Client: What surface does this nanobody cover?

Consultant: A mostly beta-strand face of an LptA/OstA family protein from Sphingomonas, with hydrophobic side chains amid charged ones. Every structure and effect here is computed, with no experimental confirmation.

Client: I number each chain sequentially, without antibody numbering.

Target: MKIALAAVLLALGTSVGTGAGAQTSSGLAGLDTSGPIDVASDSGTLASRDGRAVLNGNVRVVQGNLKLTSDRATITYLTVNGNPQIQRLDASGGVTVTAPTETARSQFAIYDLNKRIITMLGGVVLTRAGGNQVRSQRLVYDLTSGRANVDGGAQGGRVSGRFTVPDRK

Starting nanobody: EVQLVESGGGLVQTGDSLRLSCAASGSIDDVHFMAWFRQAPGKQRELVARVDDQDDTYYADFAKVRFTISRDTAKQTVYLQMSSLRPEDTAVYYCAVFEASDLYWGQGTQVTVSS

A model of the two together, with the target as the first chain:
């Protein structure tokens, strides 16, 4: 069974992304995740008694202007008064998170909807407008504060970057 | 803090099989999944497979047919059964565990496949 939603290509107007050199909150400028979450995939399995759904193939998750794609995802939810309430989304394989001014790639992402935190792991590459790149072991998007933190993880991995420099005069 | 102990690497010949194992200990109350990655010389570390806390598995394309990931929940141990090994599988294989909000890594075990 294919679960496919028509991709809603929102035509973004003349929005101007503002990039800062810092690896924190300025990277989330213009992000809006205050709405419903739409999901689509090539196929899926729903385990209603366990409050769990598995999405397989070309997984797409959209919330406001935040987009996440991956090869596979698992959704954990609770049913409250007959309404499903997503608690967590775990994405695996070729994960891309796209926000208005940046794109992050990794092998794993966990979106904890109760804490409003997206954690990206497994070879993180953050690319911002202008092509600047940061590589790390962990990226944490805090959707409440609007901050993005990039670090080497609990075991002291390195963070590295590639930045465009001005031409010499 | 999580500690990871890998074993099972070694030198083998093309066509051989190997079973890697990795035991996790320490602060492991909130393990989301366990995984294997590999890194060949001069290349970036790449995901091989992961298994989550409900036994859902994901494999990279190169691993889908020849490799099997599994876990022993009582021992918090993850295994990678590798079959029909090829020289291109030569790499350091790393165990990884996602606990709480971070991914923890082992020191790696060398797998060398001679032609």

Is the binder stronger with Phe33 to Leu, Ser101 to Tyr and Asp102 to Gln?

Consultant: No, it is predicted to be much weaker. Originally, Phe33 in CDR1 rests on target Phe108, while Asp102 in CDR3 forms a salt bridge with target Arg138, which neutral glutamine cannot do. The candidate has no reliable pose, so the cause is unclear.

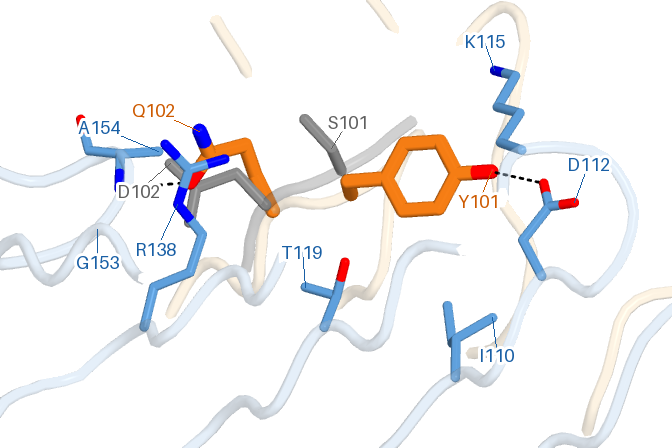
Asp102 to Gln and Ser101 to Tyr near target Asp112 and Arg138, with old side chains gray, new ones orange and target residues blue. Each close-up shows one of several predicted models, with close polar atoms joined by dashes; a bond that most other predictions lack is treated as absent in the text.

Client: Would it hold more firmly with Asp56 to Asn, Tyr58 to Gln and Asp102 to Phe?

Consultant: No, far less firmly, by prediction. In CDR2, Asp56 pairs with target Arg72 and Tyr58 hydrogen-bonds to target Asp71. Removing the acids at 56 and 102 plausibly costs both their salt bridges, but no dependable pose emerges.

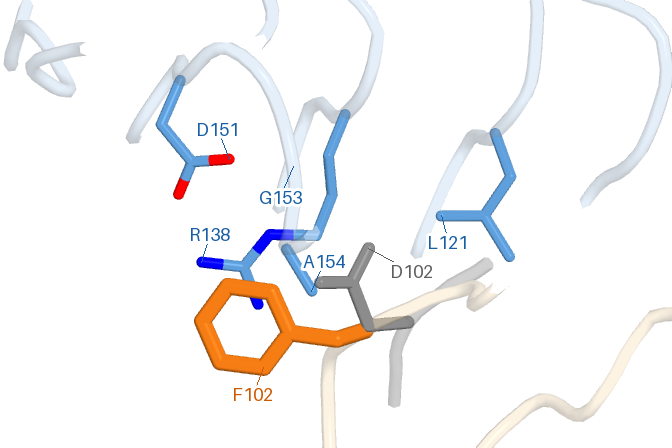
Asp102 to Phe near target Leu121, Arg138 and Ala154.

Client: What happens with Phe33 to Tyr, Arg50 to His and Ser101 to His?

Consultant: Predicted binding gets weaker. Tyr33 gains a hydrogen bond to target Asp90, His50 in CDR2 keeps one to target Ser92, and His101 only grazes the surface. Positions 33 and 50 and framework Leu47 all lose target Phe108, and Asp56 loses its salt bridge, probably outweighing the gain.

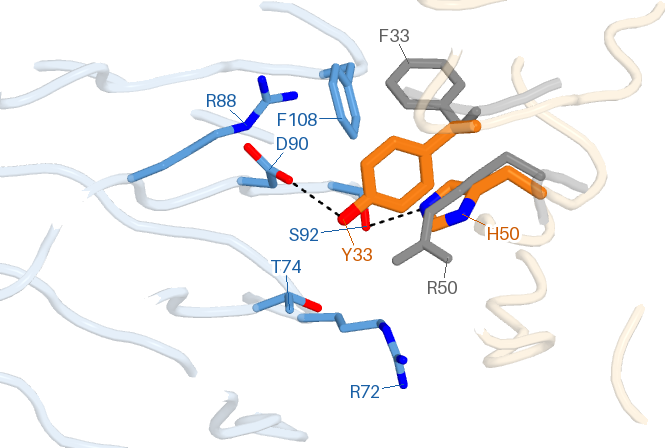
Arg50 to His and Phe33 to Tyr near target Asp90, Ser92 and Phe108.

Client: Do Arg50 to Phe, Phe98 to Leu and Ser101 to Trp weaken it?

Consultant: Yes, it is modelled as weaker. Trp101 gains packing on target Arg88, Ile110 and Asp112. However, Phe50 cannot hydrogen-bond to target Ser92, and the smaller Leu98 in CDR3 keeps target Ile110 but loses Leu121. Either loss could matter.

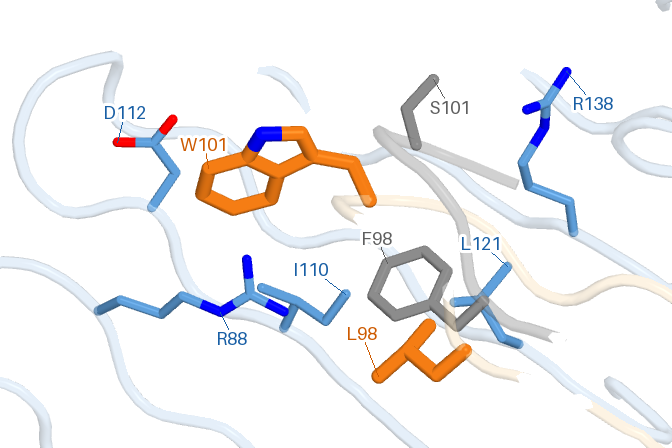
Ser101 to Trp and Phe98 to Leu near target Arg88, Ile110 and Leu121.

Client: Should Ala35 to Val, Asp102 to Met and Tyr104 to Gly bind worse than the template, our best design so far?

Consultant: Yes, far worse in the prediction, with a shifted pose. Met102 only brushes target Arg138, without the salt bridge. Gly104 in CDR3 has no ring to lay on target Ala154 and Gln155, and Val35 in CDR1 makes no lasting contact. CDR3 seems to lose its anchorage.

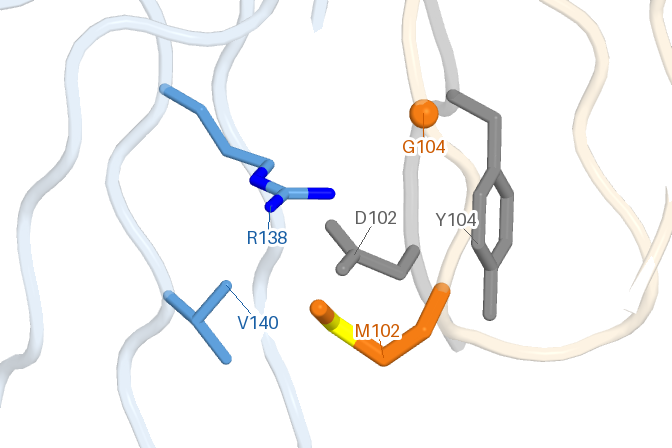
Asp102 to Met and Tyr104 to Gly near target Arg138 and Val140, with the old binder overlaid on the new pose.

Client: Is it stronger with Ala35 to Val, Asp52 to Gly and Tyr58 to Asp?

Consultant: No, much weaker is the prediction. Glycine removes CDR2's salt bridge to target Arg52, and Asp58 would put an acid where tyrosine meets target Asp71. Without a trustworthy pose, these remain possible explanations.

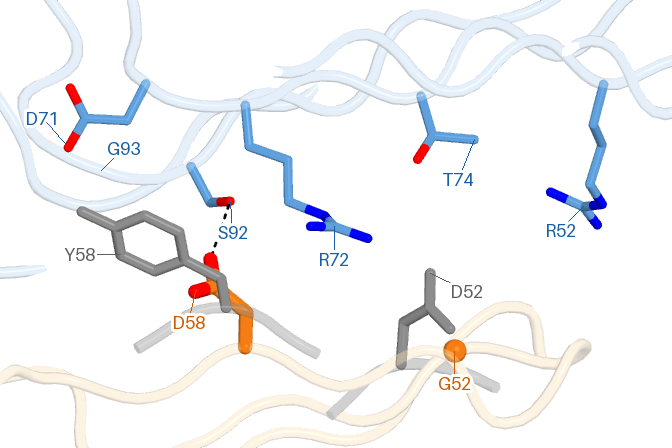
Tyr58 to Asp and Asp52 to Gly near target Arg52, Asp71 and Arg72.

Client: Would it hold more firmly with Phe33 to Leu, Ala100 to Asp and Asp102 to Gln?

Consultant: Yes, it is expected to hold more firmly, and all three enter the template. The pose shifts. Leu33 stays on target Phe108, and Gln102 gives up target Arg138. Where Ala100 in CDR3 had no steady contact, Asp100 makes a salt bridge and a backbone hydrogen bond with target Lys115. The first candidate also had Leu33 and Gln102, so the difference lies in having Asp100, retaining Ser101, or both.

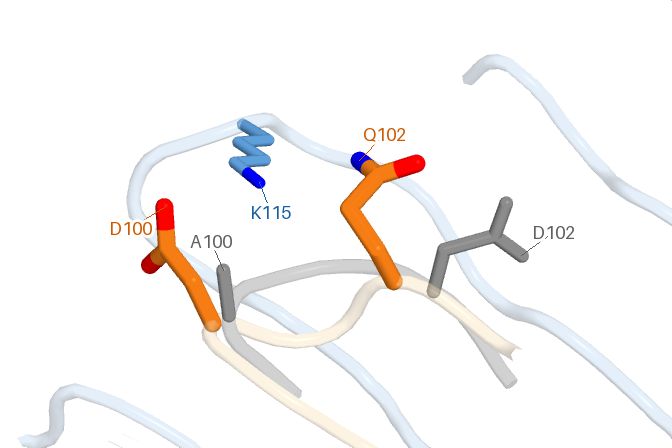
Asp102 to Gln and Ala100 to Asp near target Lys115, with the old binder overlaid on the new pose.

Client: What happens with Asp29 to Ser, Asp30 to Gly and Ser101 to Tyr?

Consultant: Computed binding falls sharply. Tyr101 lies against target Asp112 and Lys115 but loses serine's hydrogen bond to Asp112, and framework Phe37 slips off target Leu121 and Gly122. Positions 29 and 30 in CDR1 have no steady contact before or after, so contacts cannot explain their part.

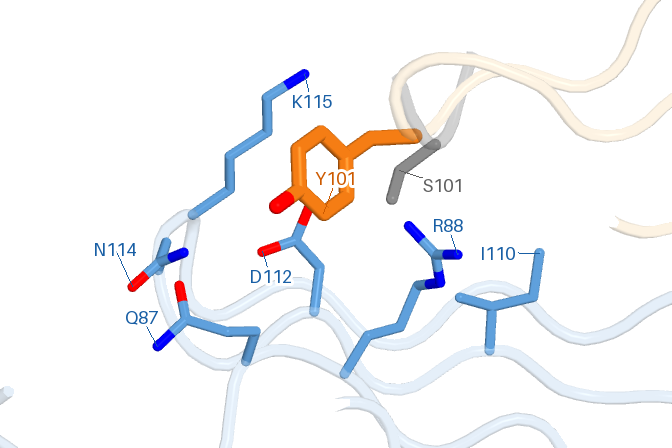
Ser101 to Tyr near target Ile110, Asp112 and Lys115.

Client: Do Asp52 to Leu, Phe98 to Val and Ser101 to Tyr weaken it?

Consultant: No, it is predicted to be stronger, and the template takes all three. The pose moves again. Leu52 trades the salt bridge with target Arg52 for packing on target Thr74 and Asp90. Val98 keeps only target Leu121, while Tyr101 covers target Ile110 and Thr119, hydrogen-bonds to Asp112, and makes a backbone hydrogen bond with Arg138. Shrinking residue 98 may make room for tyrosine, which could explain why earlier Tyr101 candidates, both retaining Phe98, fare differently.

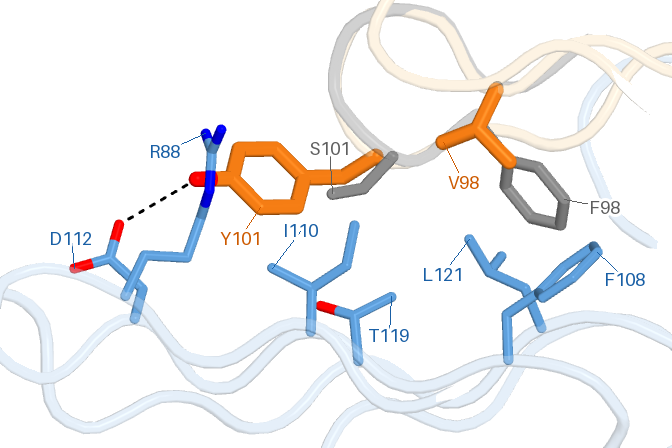
Ser101 to Tyr and Phe98 to Val near target Ile110, Asp112 and Leu121, with the old binder overlaid on the new pose.

Client: Should Leu33 to Tyr, Leu52 to Asn and Tyr104 to His bind worse than this template?

Consultant: Yes, worse by prediction. Tyr33 adds a hydrogen bond to target Ser92, but polar Asn52 only skims target Thr74, and His104 loses target Gln155. Binder His32 also leaves target Asp90. The lost packing seems to count for more than the new bond.

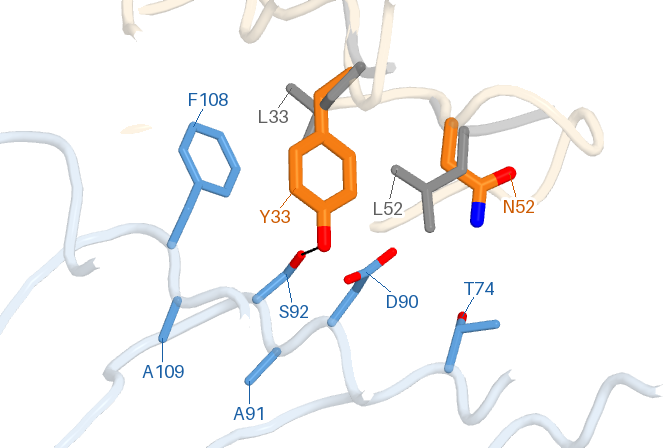
Leu33 to Tyr and Leu52 to Asn near target Thr74, Ser92 and Phe108.

Client: Is it stronger with Arg50 to Glu, Tyr101 to Met and Tyr104 to Trp?

Consultant: No, it is modelled as far weaker. Glu50 removes a like-charge pairing with target Arg72 and still bonds to Ser92, but loses target Phe108. Met101 keeps target Ile110 while losing Thr119 and Asp112. Trp104 retains tyrosine's contacts, making the other substitutions likelier causes.

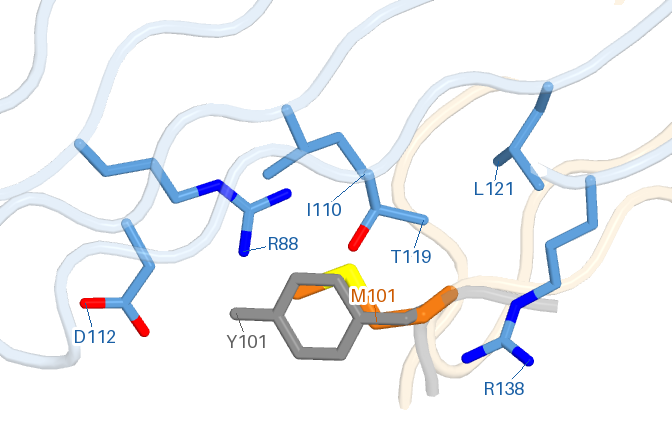
Tyr101 to Met near target Ile110, Asp112 and Thr119.

Client: Would it hold more firmly with Arg50 to Gln, Leu52 to Asn and Tyr58 to Gln?

Consultant: No, it is expected to hold less firmly. Gln50 loses target Phe108, and Asn52 again packs poorly. Gln58 leaves target Asp71 and Gly93 for hydrogen bonds to target Leu55 and Asn56, which apparently do not compensate. Binder Asp56 also switches from target Arg72 to Arg52.

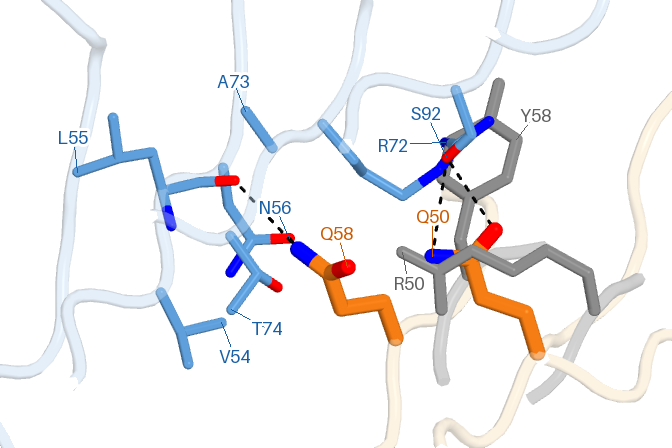
Tyr58 to Gln and Arg50 to Gln near target Asn56, Arg72 and Ser92.

Client: What happens with Asp56 to Tyr, Thr57 to Pro and Tyr101 to Phe?

Consultant: Predicted binding gets much weaker. Tyr56 loses the salt bridge to target Arg72 and the hydrogen bond to Thr74. Phe101 packs like tyrosine but lacks the hydroxyl for target Asp112. Pro57 in CDR2 preserves the backbone bond to target Arg72, so the missing polar side-chain contacts are the likelier explanation.

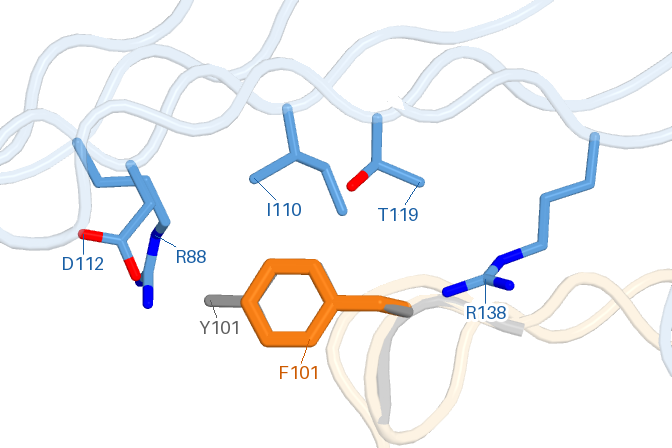
Tyr101 to Phe near target Ile110, Asp112 and Thr119.

Client: Do Tyr58 to Asp, Val98 to Ile and Tyr104 to Glu weaken it?

Consultant: Yes, greatly, in the prediction. Ile98 adds contact with target Phe108, but Asp58 keeps only target Arg72 and Glu104 only target Ala154. Acids seem poor stand-ins for these broad rings, especially near target Asp71.

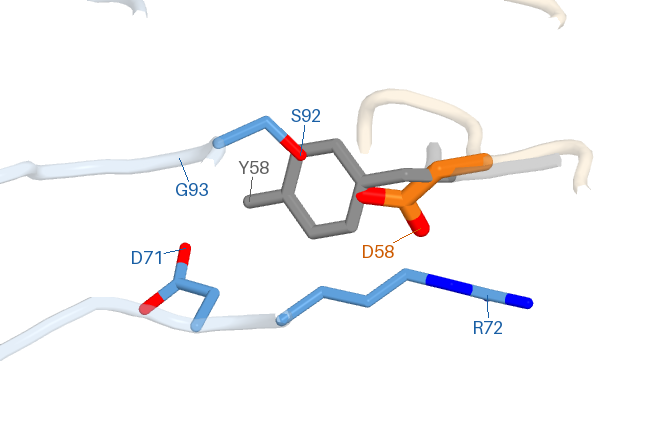
Tyr58 to Asp near target Asp71, Arg72 and Gly93.

Client: Should Tyr58 to Asn, Tyr101 to Gln and Tyr104 to Gly bind worse than the template?

Consultant: Yes, it is computed to bind far worse. Asn58 retains only target Arg72, Gln101 only a hydrogen bond to target Thr119, and Gly104 nothing steady. Losing these rings probably strips packing from both ends of the interface.

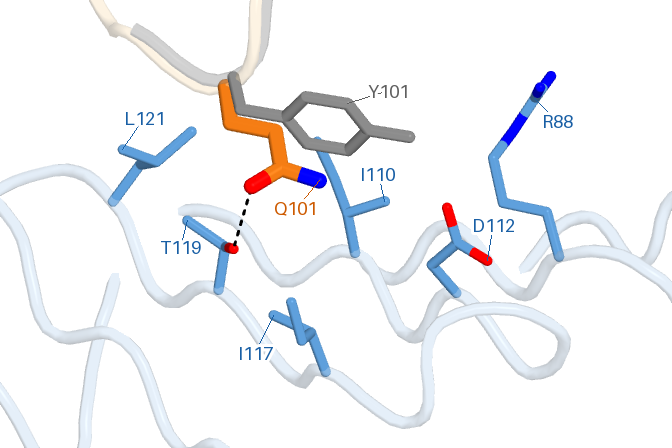
Tyr101 to Gln near target Ile110, Asp112 and Thr119.

Client: Which design is best overall?

Consultant: The template carrying Leu33, Leu52, Val98, Asp100, Tyr101 and Gln102, with a confidently modelled interface and predicted binding far better than the start. In this pose Asp100 no longer pairs with target Lys115, and Gln102 lies against target Arg138 and hydrogen-bonds to the Ala154 backbone.

Final nanobody: EVQLVESGGGLVQTGDSLRLSCAASGSIDDVHLMAWFRQAPGKQRELVARVLDQDDTYYADFAKVRFTISRDTAKQTVYLQMSSLRPEDTAVYYCAVVEDYQLYWGQGTQVTVSS

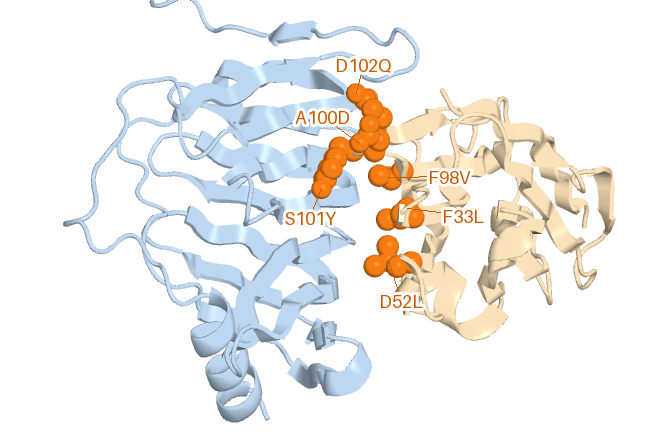
The final complex, with the target pale blue, the binder pale orange and side chains that differ from the start as orange spheres.

Client: So what does this target want?

Consultant: The predictions favor covering its hydrophobic center and hydrogen-bonding around it, though the substitutions come in groups, so individual roles are inferred. Binder Leu33, Phe37, Leu47, Arg50 and Leu103 surround target Phe108, with Arg50 also bonding to Ser92. A compact hydrophobic residue at binder position 98 suits target Leu121, alongside a tyrosine at 101 whose ring covers target Ile110 and whose hydroxyl reaches Asp112.

At the edges, they favor leucine at 52 for target Thr74, an acid at 56 for target Arg72, tyrosine at 58 for target Asp71, and a large aromatic at 104 for target Ala154 and Gln155. They disfavor swapping those tyrosines for small or polar residues, putting asparagine at 52, and uncovering target Phe108 to tidy up a charge pairing.